Scientist: This site on spermine/spermidine acetyltransferase sets an aromatic ring among charged side chains, beside a turn of exposed backbone. How does a small protein suit both greasy and polar surfaces at once?

The target sequence is: MTIELRDVTMENYFDVLNLDVKEYQKQFIATNAISLAEAYVYTKNGDFVAPLAVYDNDVIIGFVMIAYDKKIGISSGNYLLFRFMIDKNFQNQGYFKPIMDKVLDYVRTAPAGLSNKLWLSYEPENEQARFCYLSYGFKETGEISENEVVAIYDLTIEK

The starting minibinder, of 91 residues, is: MSRREFRAALYSVLEVLRSAARRNGNDVPDEDVEDLVDSLDEAALRNGGVTREDLKAFMADTAERFGLSNDQAEMIQDEDSIDVLLDQLNS

Predicted complex (target, then binder):
């Protein structure tokens, strides 16, 4: 298993669009088409957004999208894990942890500036997300953002 | 990690799952939480750490005692879930 985060390109964007989650997960996870459209709009607005295809060697297995919030707010000056999905055919195979480890590695290169925290949010009903992120080391702050529970990871702690 | 930190991590995990049980209408008594923590703590002491097999058995026992749904039970025994928790508990 060799996990790599790669840019979305003319050569792989259709493969990214063909990634799919399990049916019950679709209520919690935007399609990659929507996510790439958001990346385009945010970039045009001058925001940092990094849509990344996830590979195991040369096999595409998932998609992540990382943002940086420059504005005053709960996420101000912090990286945001905005999208995270593993294709349904690669779930339950131990990919979550090594992908998250690579997300932390990427953020620590400070592509949009230094930060001490990576934050995310999830719907309270998304029990899988809550269990996986808290077990990985995220901590809920008690804050709510757009009806979602906020959790943060302290980037100053080695994993 | 220290034995104290190890037990604290187990309590944190079980509190997340206790919350899920409450959404099913199940109030899990403190004694069941203590029994589960003690059982895995004892297994970890015998083995010099938490094994994947013991953690899977712990999650199966938790699903039963907490009255978790079939989907919730599958979630906590999923290889992705086990990998992240095994790493945390053996850190």
């Amino acid at each position: 298993m060799t996990i790599e985060l790669r840019d979305v390109t003319m050569e792989n964007y259709f493969d990214v669009l063909n990634l799919d989650v399990k049916e019950y997960q679709k209520q919690f996870i935007a399609t990659n088409a929507i996510s790439l459209a958001e990346a385009y709009v945010y970039t045009k607005n001058g925001d940092f957004v990094a849509p990344l295809a996830v590979y195991d060697n040369d096999v595409i297995i998932g998609f992540v999208m990382i943002a940086y919030d420059k504005k005053i707010g709960i996420s101000s000056g912090n990286y945001l894990l905005f999208r995270f999905m593993i294709d349904k055919n690669f779930q339950n195979q131990g990919y979550f942890k090594p992908i998250m480890d690579k997300v932390l590695d990427y953020v620590r290169t400070a592509p949009a500036g230094l930060s001490n925290k990576l934050w995310l949010s999830y719907e309270p009903e998304n029990e899988q997300a809550r269990f996986c992120y808290l077990s990985y080391g995220f901590k809920e702050t008690g804050e709510i953002s757009e009806n979602e529970v906020v959790a943060i990871y302290d980037l100053t702690i080695e994993k | 990690m220290s034995r104290r930190e190890f037990r604290a991590a187990l309590y944190s995990v079980l509190e997340v799952l206790r919350s899920a049980a409450r959404r099913n209408g199940n109030d899990v008594p403190d004694e069941d939480v203590e029994d589960l923590v003690d059982s895995l703590d004892e297994a970890a002491l015998r083995n010099g750490g938490v094994t994947r097999e013991d953690l899977k058995a712990f999650m199966a026992d938790t699903a039963e005692r907490f009255g978790l749904s079939n989907d919730q039970a599958e979630m906590i025994q999923d290889e992705d879930s086990i990998d992240v928790l095994l790493d945390q508990l053996n850190s």

Colleague: The structures and binding outcomes here are all computed, not measured. Each round makes substitutions in the baseline, the best binder so far.

Scientist: Take M59Q/E79S. In binder helix 3, M59 rests on target F131, while the backbone of E79, in helix 5, hydrogen-bonds to target N92. Is binding diminished?

Colleague: Yes, predicted binding is greatly diminished, with no reliable placement of the binder. A polar amide may suit F131 poorly, but either substitution could be responsible.

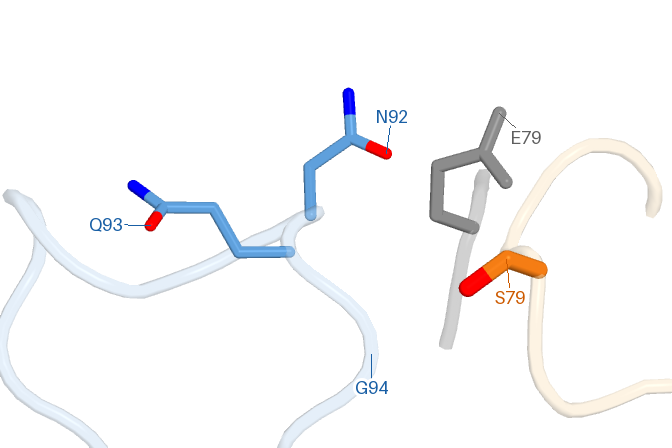
E79S overlaid on the earlier pose near target N92, Q93 and G94, with the old side chain gray, the new orange and target residues blue. Dashes in these pictures mark polar contacts in a single prediction; a bond that most other predictions lack is treated as absent in the text.

Scientist: L17F/I76E changes residues in helices 1 and 4 that both touch target F131. Could it cost the binder some grip?

Colleague: Yes, the modelled grip loosens sharply, and the pose is uncertain. Burying a charge against the ring is a plausible cause, though I76E is not tested alone.

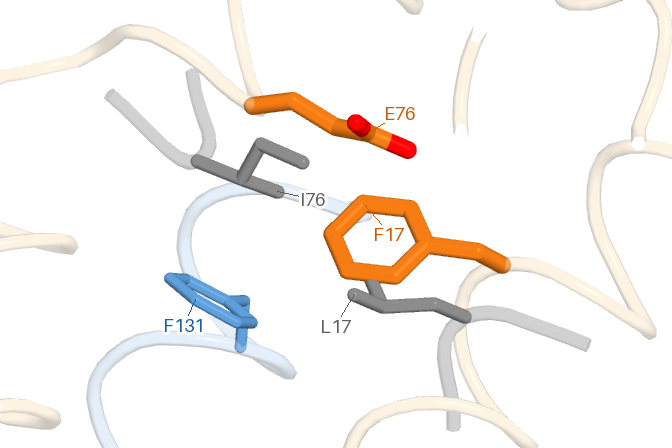
L17F/I76E around target F131.

Scientist: M75, in helix 4, lies against target E127, Q128 and F131. Is M75L harmful or helpful to the complex?

Colleague: Harmful, by prediction, and no clear arrangement emerges. Leucine is still hydrophobic, so its shorter, branched shape may be the trouble.

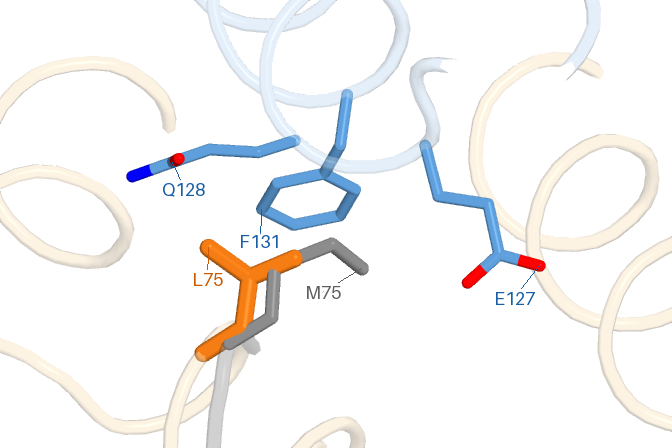
M75L beside target E127, Q128 and F131.

Scientist: D80, in helix 5, hydrogen-bonds to the target backbone at N92, G94, Y95 and F96. Can D80T be regarded as beneficial?

Colleague: No, it is predicted to be detrimental, leaving the docking unresolved. A carboxylate can accept bonds from several backbone NH groups, which a lone hydroxyl probably cannot match.

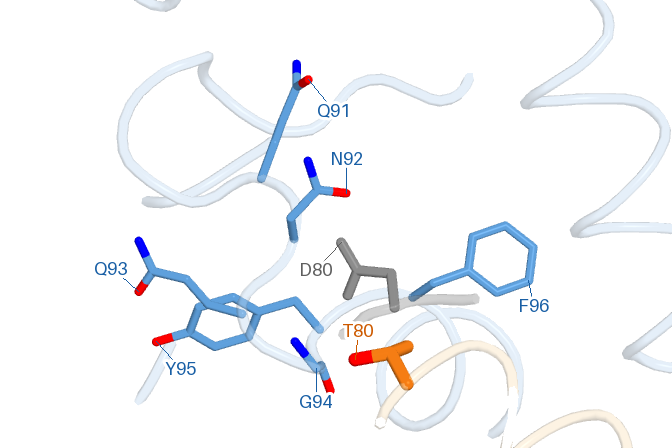
D80T at the target stretch from Q91 to F96.

Scientist: R23, in helix 1, forms a salt bridge with target E127, and I76 touches target F131. Is binding diminished in R23Y/I76L?

Colleague: Yes, expected binding falls steeply, without a trustworthy pose. Tyrosine's bulk or leucine's different branching could be to blame.

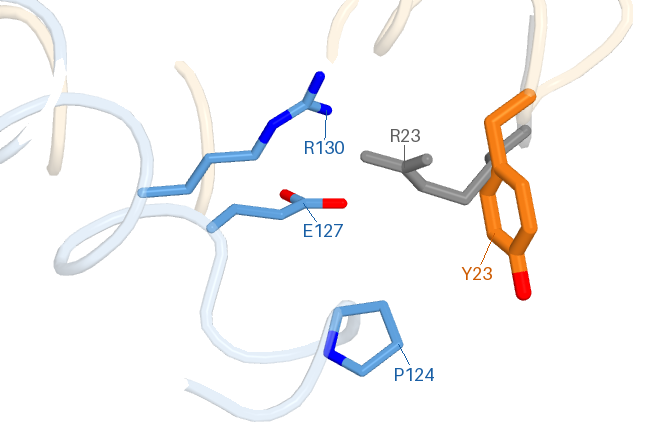
R23Y near target P124, E127 and R130.

Scientist: L17F/E79D revisits L17, against target F131, and E79, bonded to target N92. Could it cost some grip?

Colleague: Yes, the predicted grip loosens. F17 and D79 still touch those partners, but the backbone bond goes. Binder M75 and I76 lose F131 while L85 gains it, suggesting that the pair disturbs the packing around the ring.

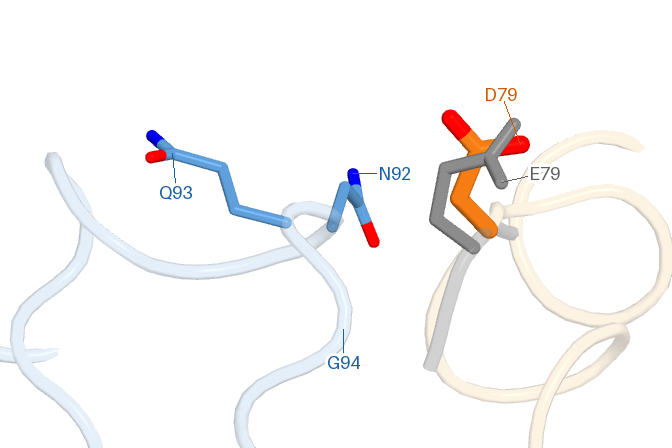
E79D beside target N92, Q93 and G94.

Scientist: A20, in helix 1, only grazes target E127. Is A20G harmful or helpful?

Colleague: Neither; it is computed to be roughly neutral and is not kept. Glycine is just as marginal a contact, so the methyl group seems to contribute little.

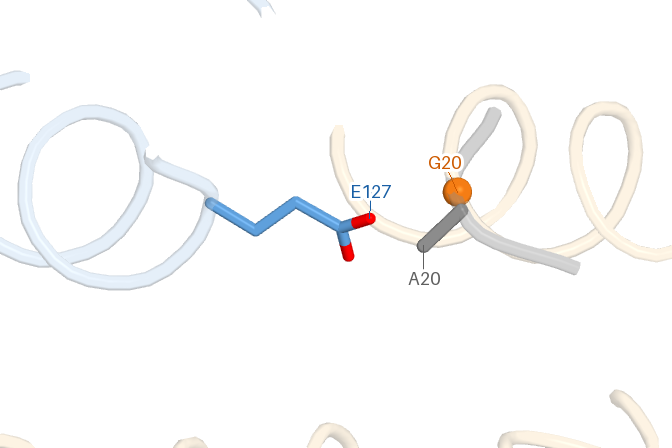
A20G near target E127.

Scientist: In helix 5, V84 nestles among target F96, K97, S135 and Y136, while L85 brushes target F131 and S135. Is V84K/L85I beneficial for engagement?

Colleague: No, it is strongly detrimental in the prediction, which settles on no binding mode. I suspect a long, charged lysine fits poorly in that partly aromatic niche, though L85I may contribute.

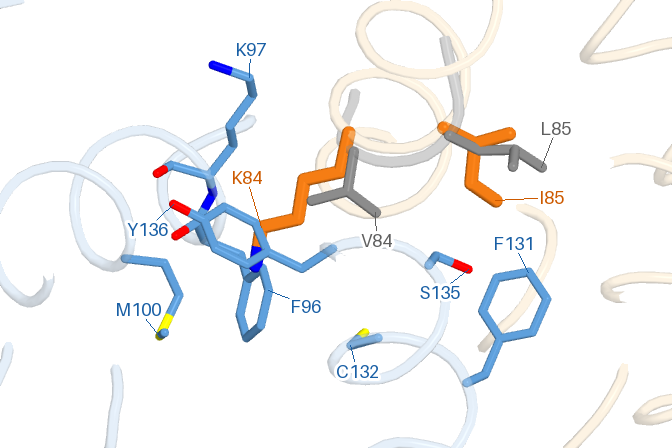
V84K/L85I overlaid on the earlier pose near target F96, K97, F131, S135 and Y136.

Scientist: D78, in the loop before helix 5, touches target N92, and D80 holds the target's backbone turn. Is binding diminished with D78Y/D80V?

Colleague: Yes, modelled binding drops greatly, and the placement is unreliable. Valine's side chain cannot make aspartate's hydrogen bonds, and tyrosine may crowd the loop.

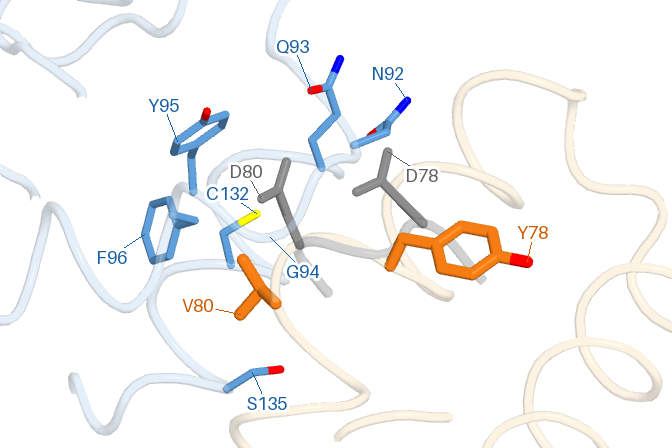
D78Y/D80V with target N92 through F96, C132 and S135.

Scientist: R23 pairs with target E127 but also sits near the like charge of target R130. Could R23A cost some grip?

Colleague: No, the predicted grip stays about as before, and the baseline stands. A23 makes no steady contact, while binder E79 picks up target Q93 and L85 picks up target F131. Perhaps these gains and the relief of repulsion offset the lost salt bridge.

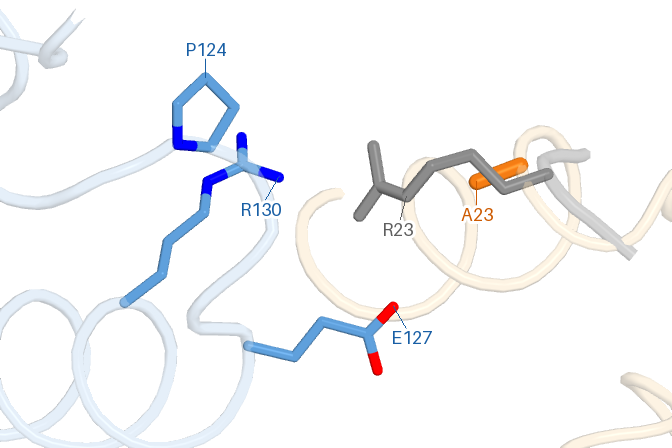
R23A near target P124, E127 and R130.

Scientist: Back to D78, against target N92. Is D78L harmful or helpful?

Colleague: Very harmful, as modelled, with no dependable complex to inspect. A bulky, greasy group may be ill suited beside that polar target loop.

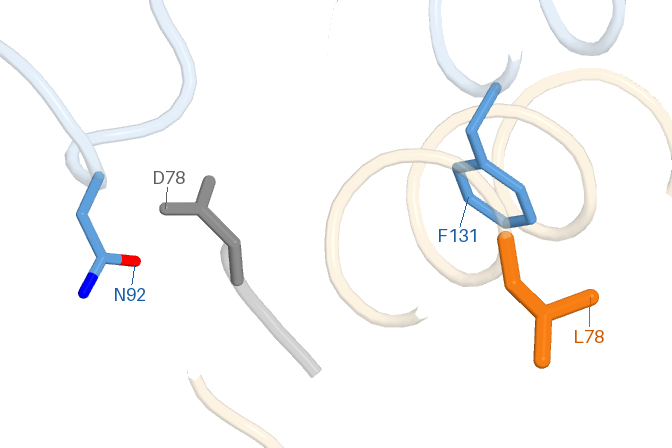
D78L overlaid on the earlier pose, with target N92 and F131.

Scientist: M75 and I76 share target F131, and M75 also meets target E127 and Q128. Can M75K/I76V be called beneficial?

Colleague: No, the prediction is that it is detrimental, and the geometry stays uncertain. Adding charge and trimming isoleucine probably weaken the ring's hydrophobic cover.

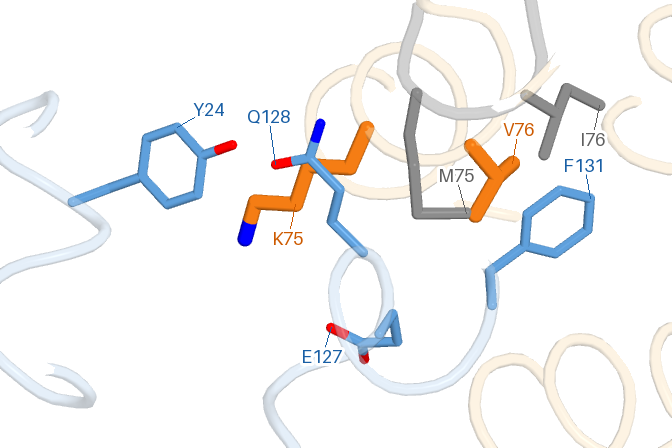
M75K/I76V with target Y24, E127, Q128 and F131.

Scientist: D78S again replaces the aspartate beside target N92. Is binding diminished?

Colleague: No; predicted binding is greatly enhanced, and this becomes the baseline. S78 still touches N92, as D80 now does. Binder V13 reaches target L134, and binder Q88 hydrogen-bonds to that residue's backbone. Meanwhile M75 leaves target E127, and E79 loses its bond to N92. A small, uncharged polar residue may let the whole binder settle more favorably.

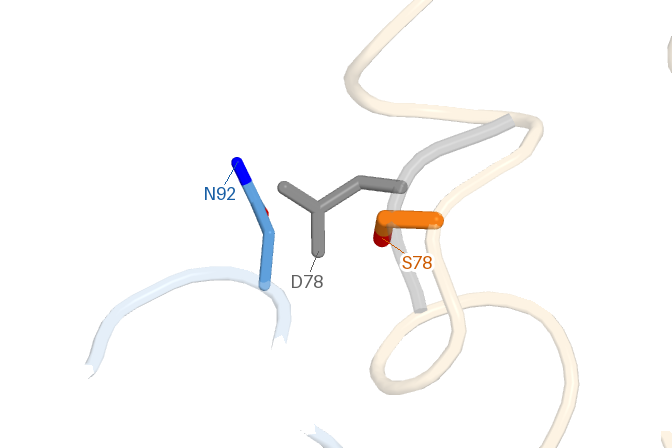
D78S beside target N92.

Scientist: V13, in helix 1, now meets target F131, L134 and S135, and I76 still touches F131. Could V13Y/I76K cost some grip?

Colleague: Yes, the computed grip loosens drastically, with no credible pose. Crowding by tyrosine and charge beside the ring are both possible causes.

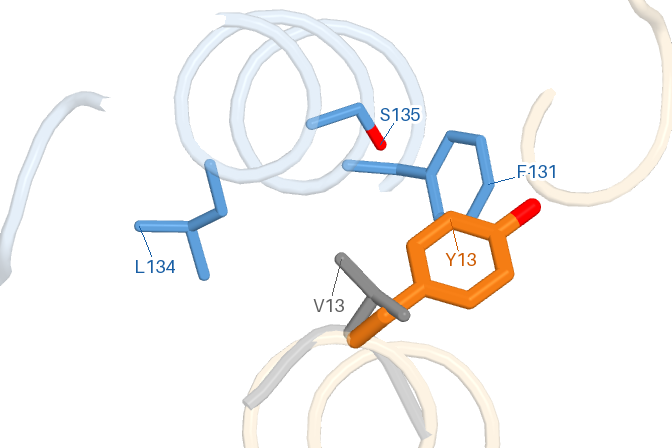
V13Y overlaid on the earlier pose near target F131, L134 and S135.

Scientist: S78H replaces the serine against target N92. Harmful or helpful?

Colleague: Severely harmful in the prediction, and the binder's position is unclear. Together with the leucine result, this suggests there is little room here.

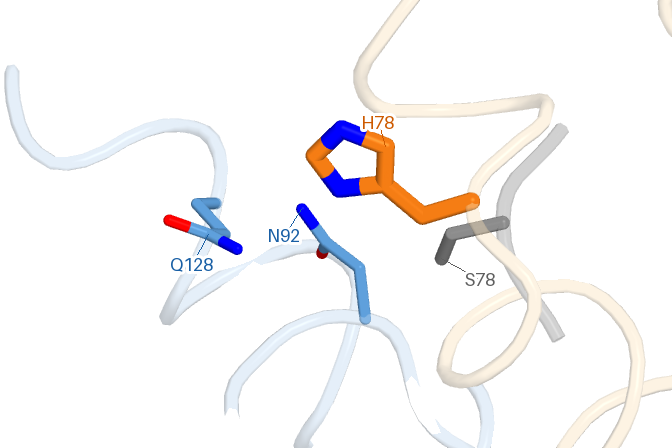
S78H near target N92 and Q128.

Scientist: M75 currently contacts target Q128 and F131. Can M75F be regarded as beneficial?

Colleague: Yes, it is predicted to be beneficial and joins D78S in the baseline. F75 keeps both partners and adds target C132, while binder V16 gains target E127. In exchange, I76 loses target F131, V84 loses target K97, and Q88 loses a bond to the target's S135 backbone. A broad, flat ring probably fills this space better than methionine or leucine.

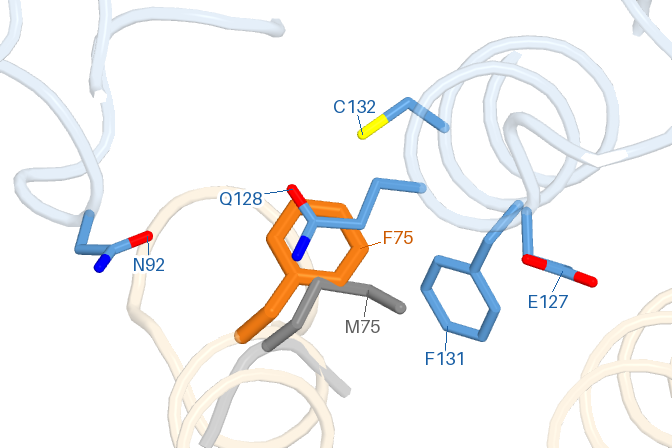
M75F with target N92, E127, Q128, F131 and C132.

Scientist: V16, in helix 1, lies against target E127, R130 and F131. Is binding diminished in V16T?

Colleague: Yes, expected binding is diminished. T16 keeps R130 and F131 but loses E127. Despite some contacts gained elsewhere, binder Q88 also loses its bond to target L134. Threonine is nearly valine's shape, so its polarity is the likely cost.

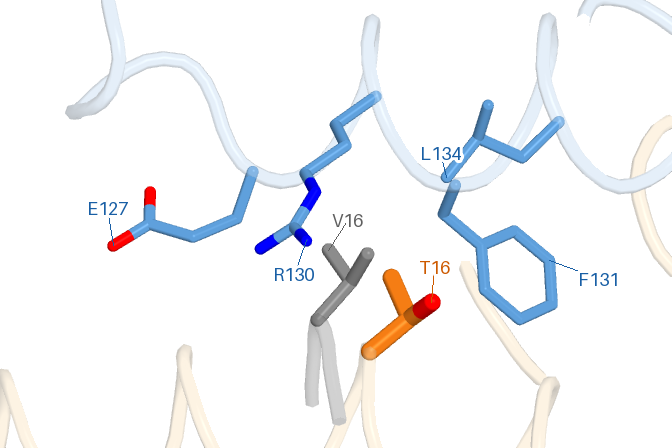
V16T beside target E127, R130, F131 and L134.

Scientist: In helix 5, E79 touches target Q93, while Q88 bonds to the target's L134 backbone and rests on S135. Could E79P/Q88R cost some grip?

Colleague: No, the modelled grip tightens, and both substitutions are kept. P79 retains Q93. R88 keeps glutamine's contacts and reaches target G137, despite the nearby positive charge of target K139, and binder V84 regains target K97. Proline may steady the start of the helix and arginine may extend the interface, but neither can be credited alone.

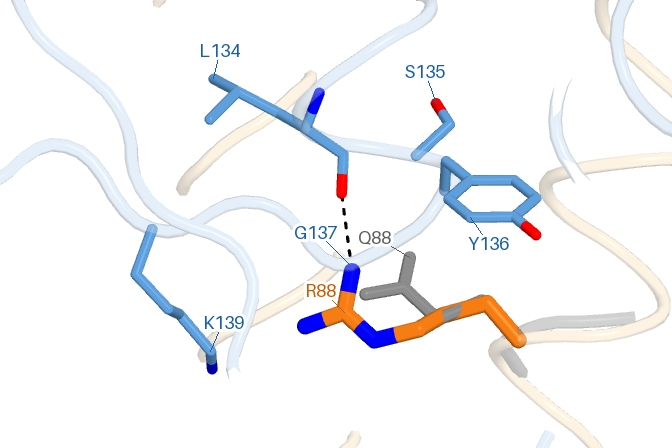
Q88R near target L134, S135, Y136, G137 and K139.

Scientist: Which design is best overall?

Colleague: The one carrying M75F/D78S/E79P/Q88R, predicted to bind far better than the start, with a confidently modelled interface.

Its sequence is: MSRREFRAALYSVLEVLRSAARRNGNDVPDEDVEDLVDSLDEAALRNGGVTREDLKAFMADTAERFGLSNDQAEFIQSPDSIDVLLDRLNS

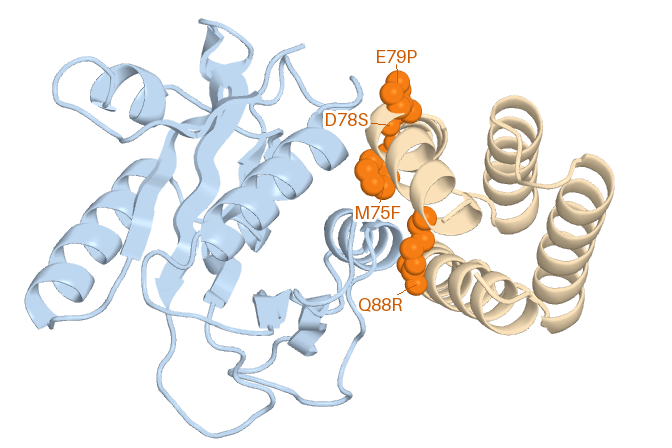
The final complex, with the target pale blue, the binder pale orange and side chains that differ from the start as orange spheres.

Scientist: So what does this target want from a binder?

Colleague: The predictions favor a hydrophobic cradle for target F131, built from binder V13, V16, L17, M59 and an aromatic F75. They also favor aspartate at 80 to hold the target backbone between N92 and F96, a small serine at 78, and a compact nonpolar residue at 84 between target F96 and Y136. P79 and R88 are favored as a pair, while binder positions 20 and 23 each tolerate trimming.

They disfavor bulk at 78, leucine at 75, a hydroxyl at 16 and loss of the carboxylate at 80. Charge at 75, 76 or 84 also looks best avoided, though that evidence comes only from paired substitutions.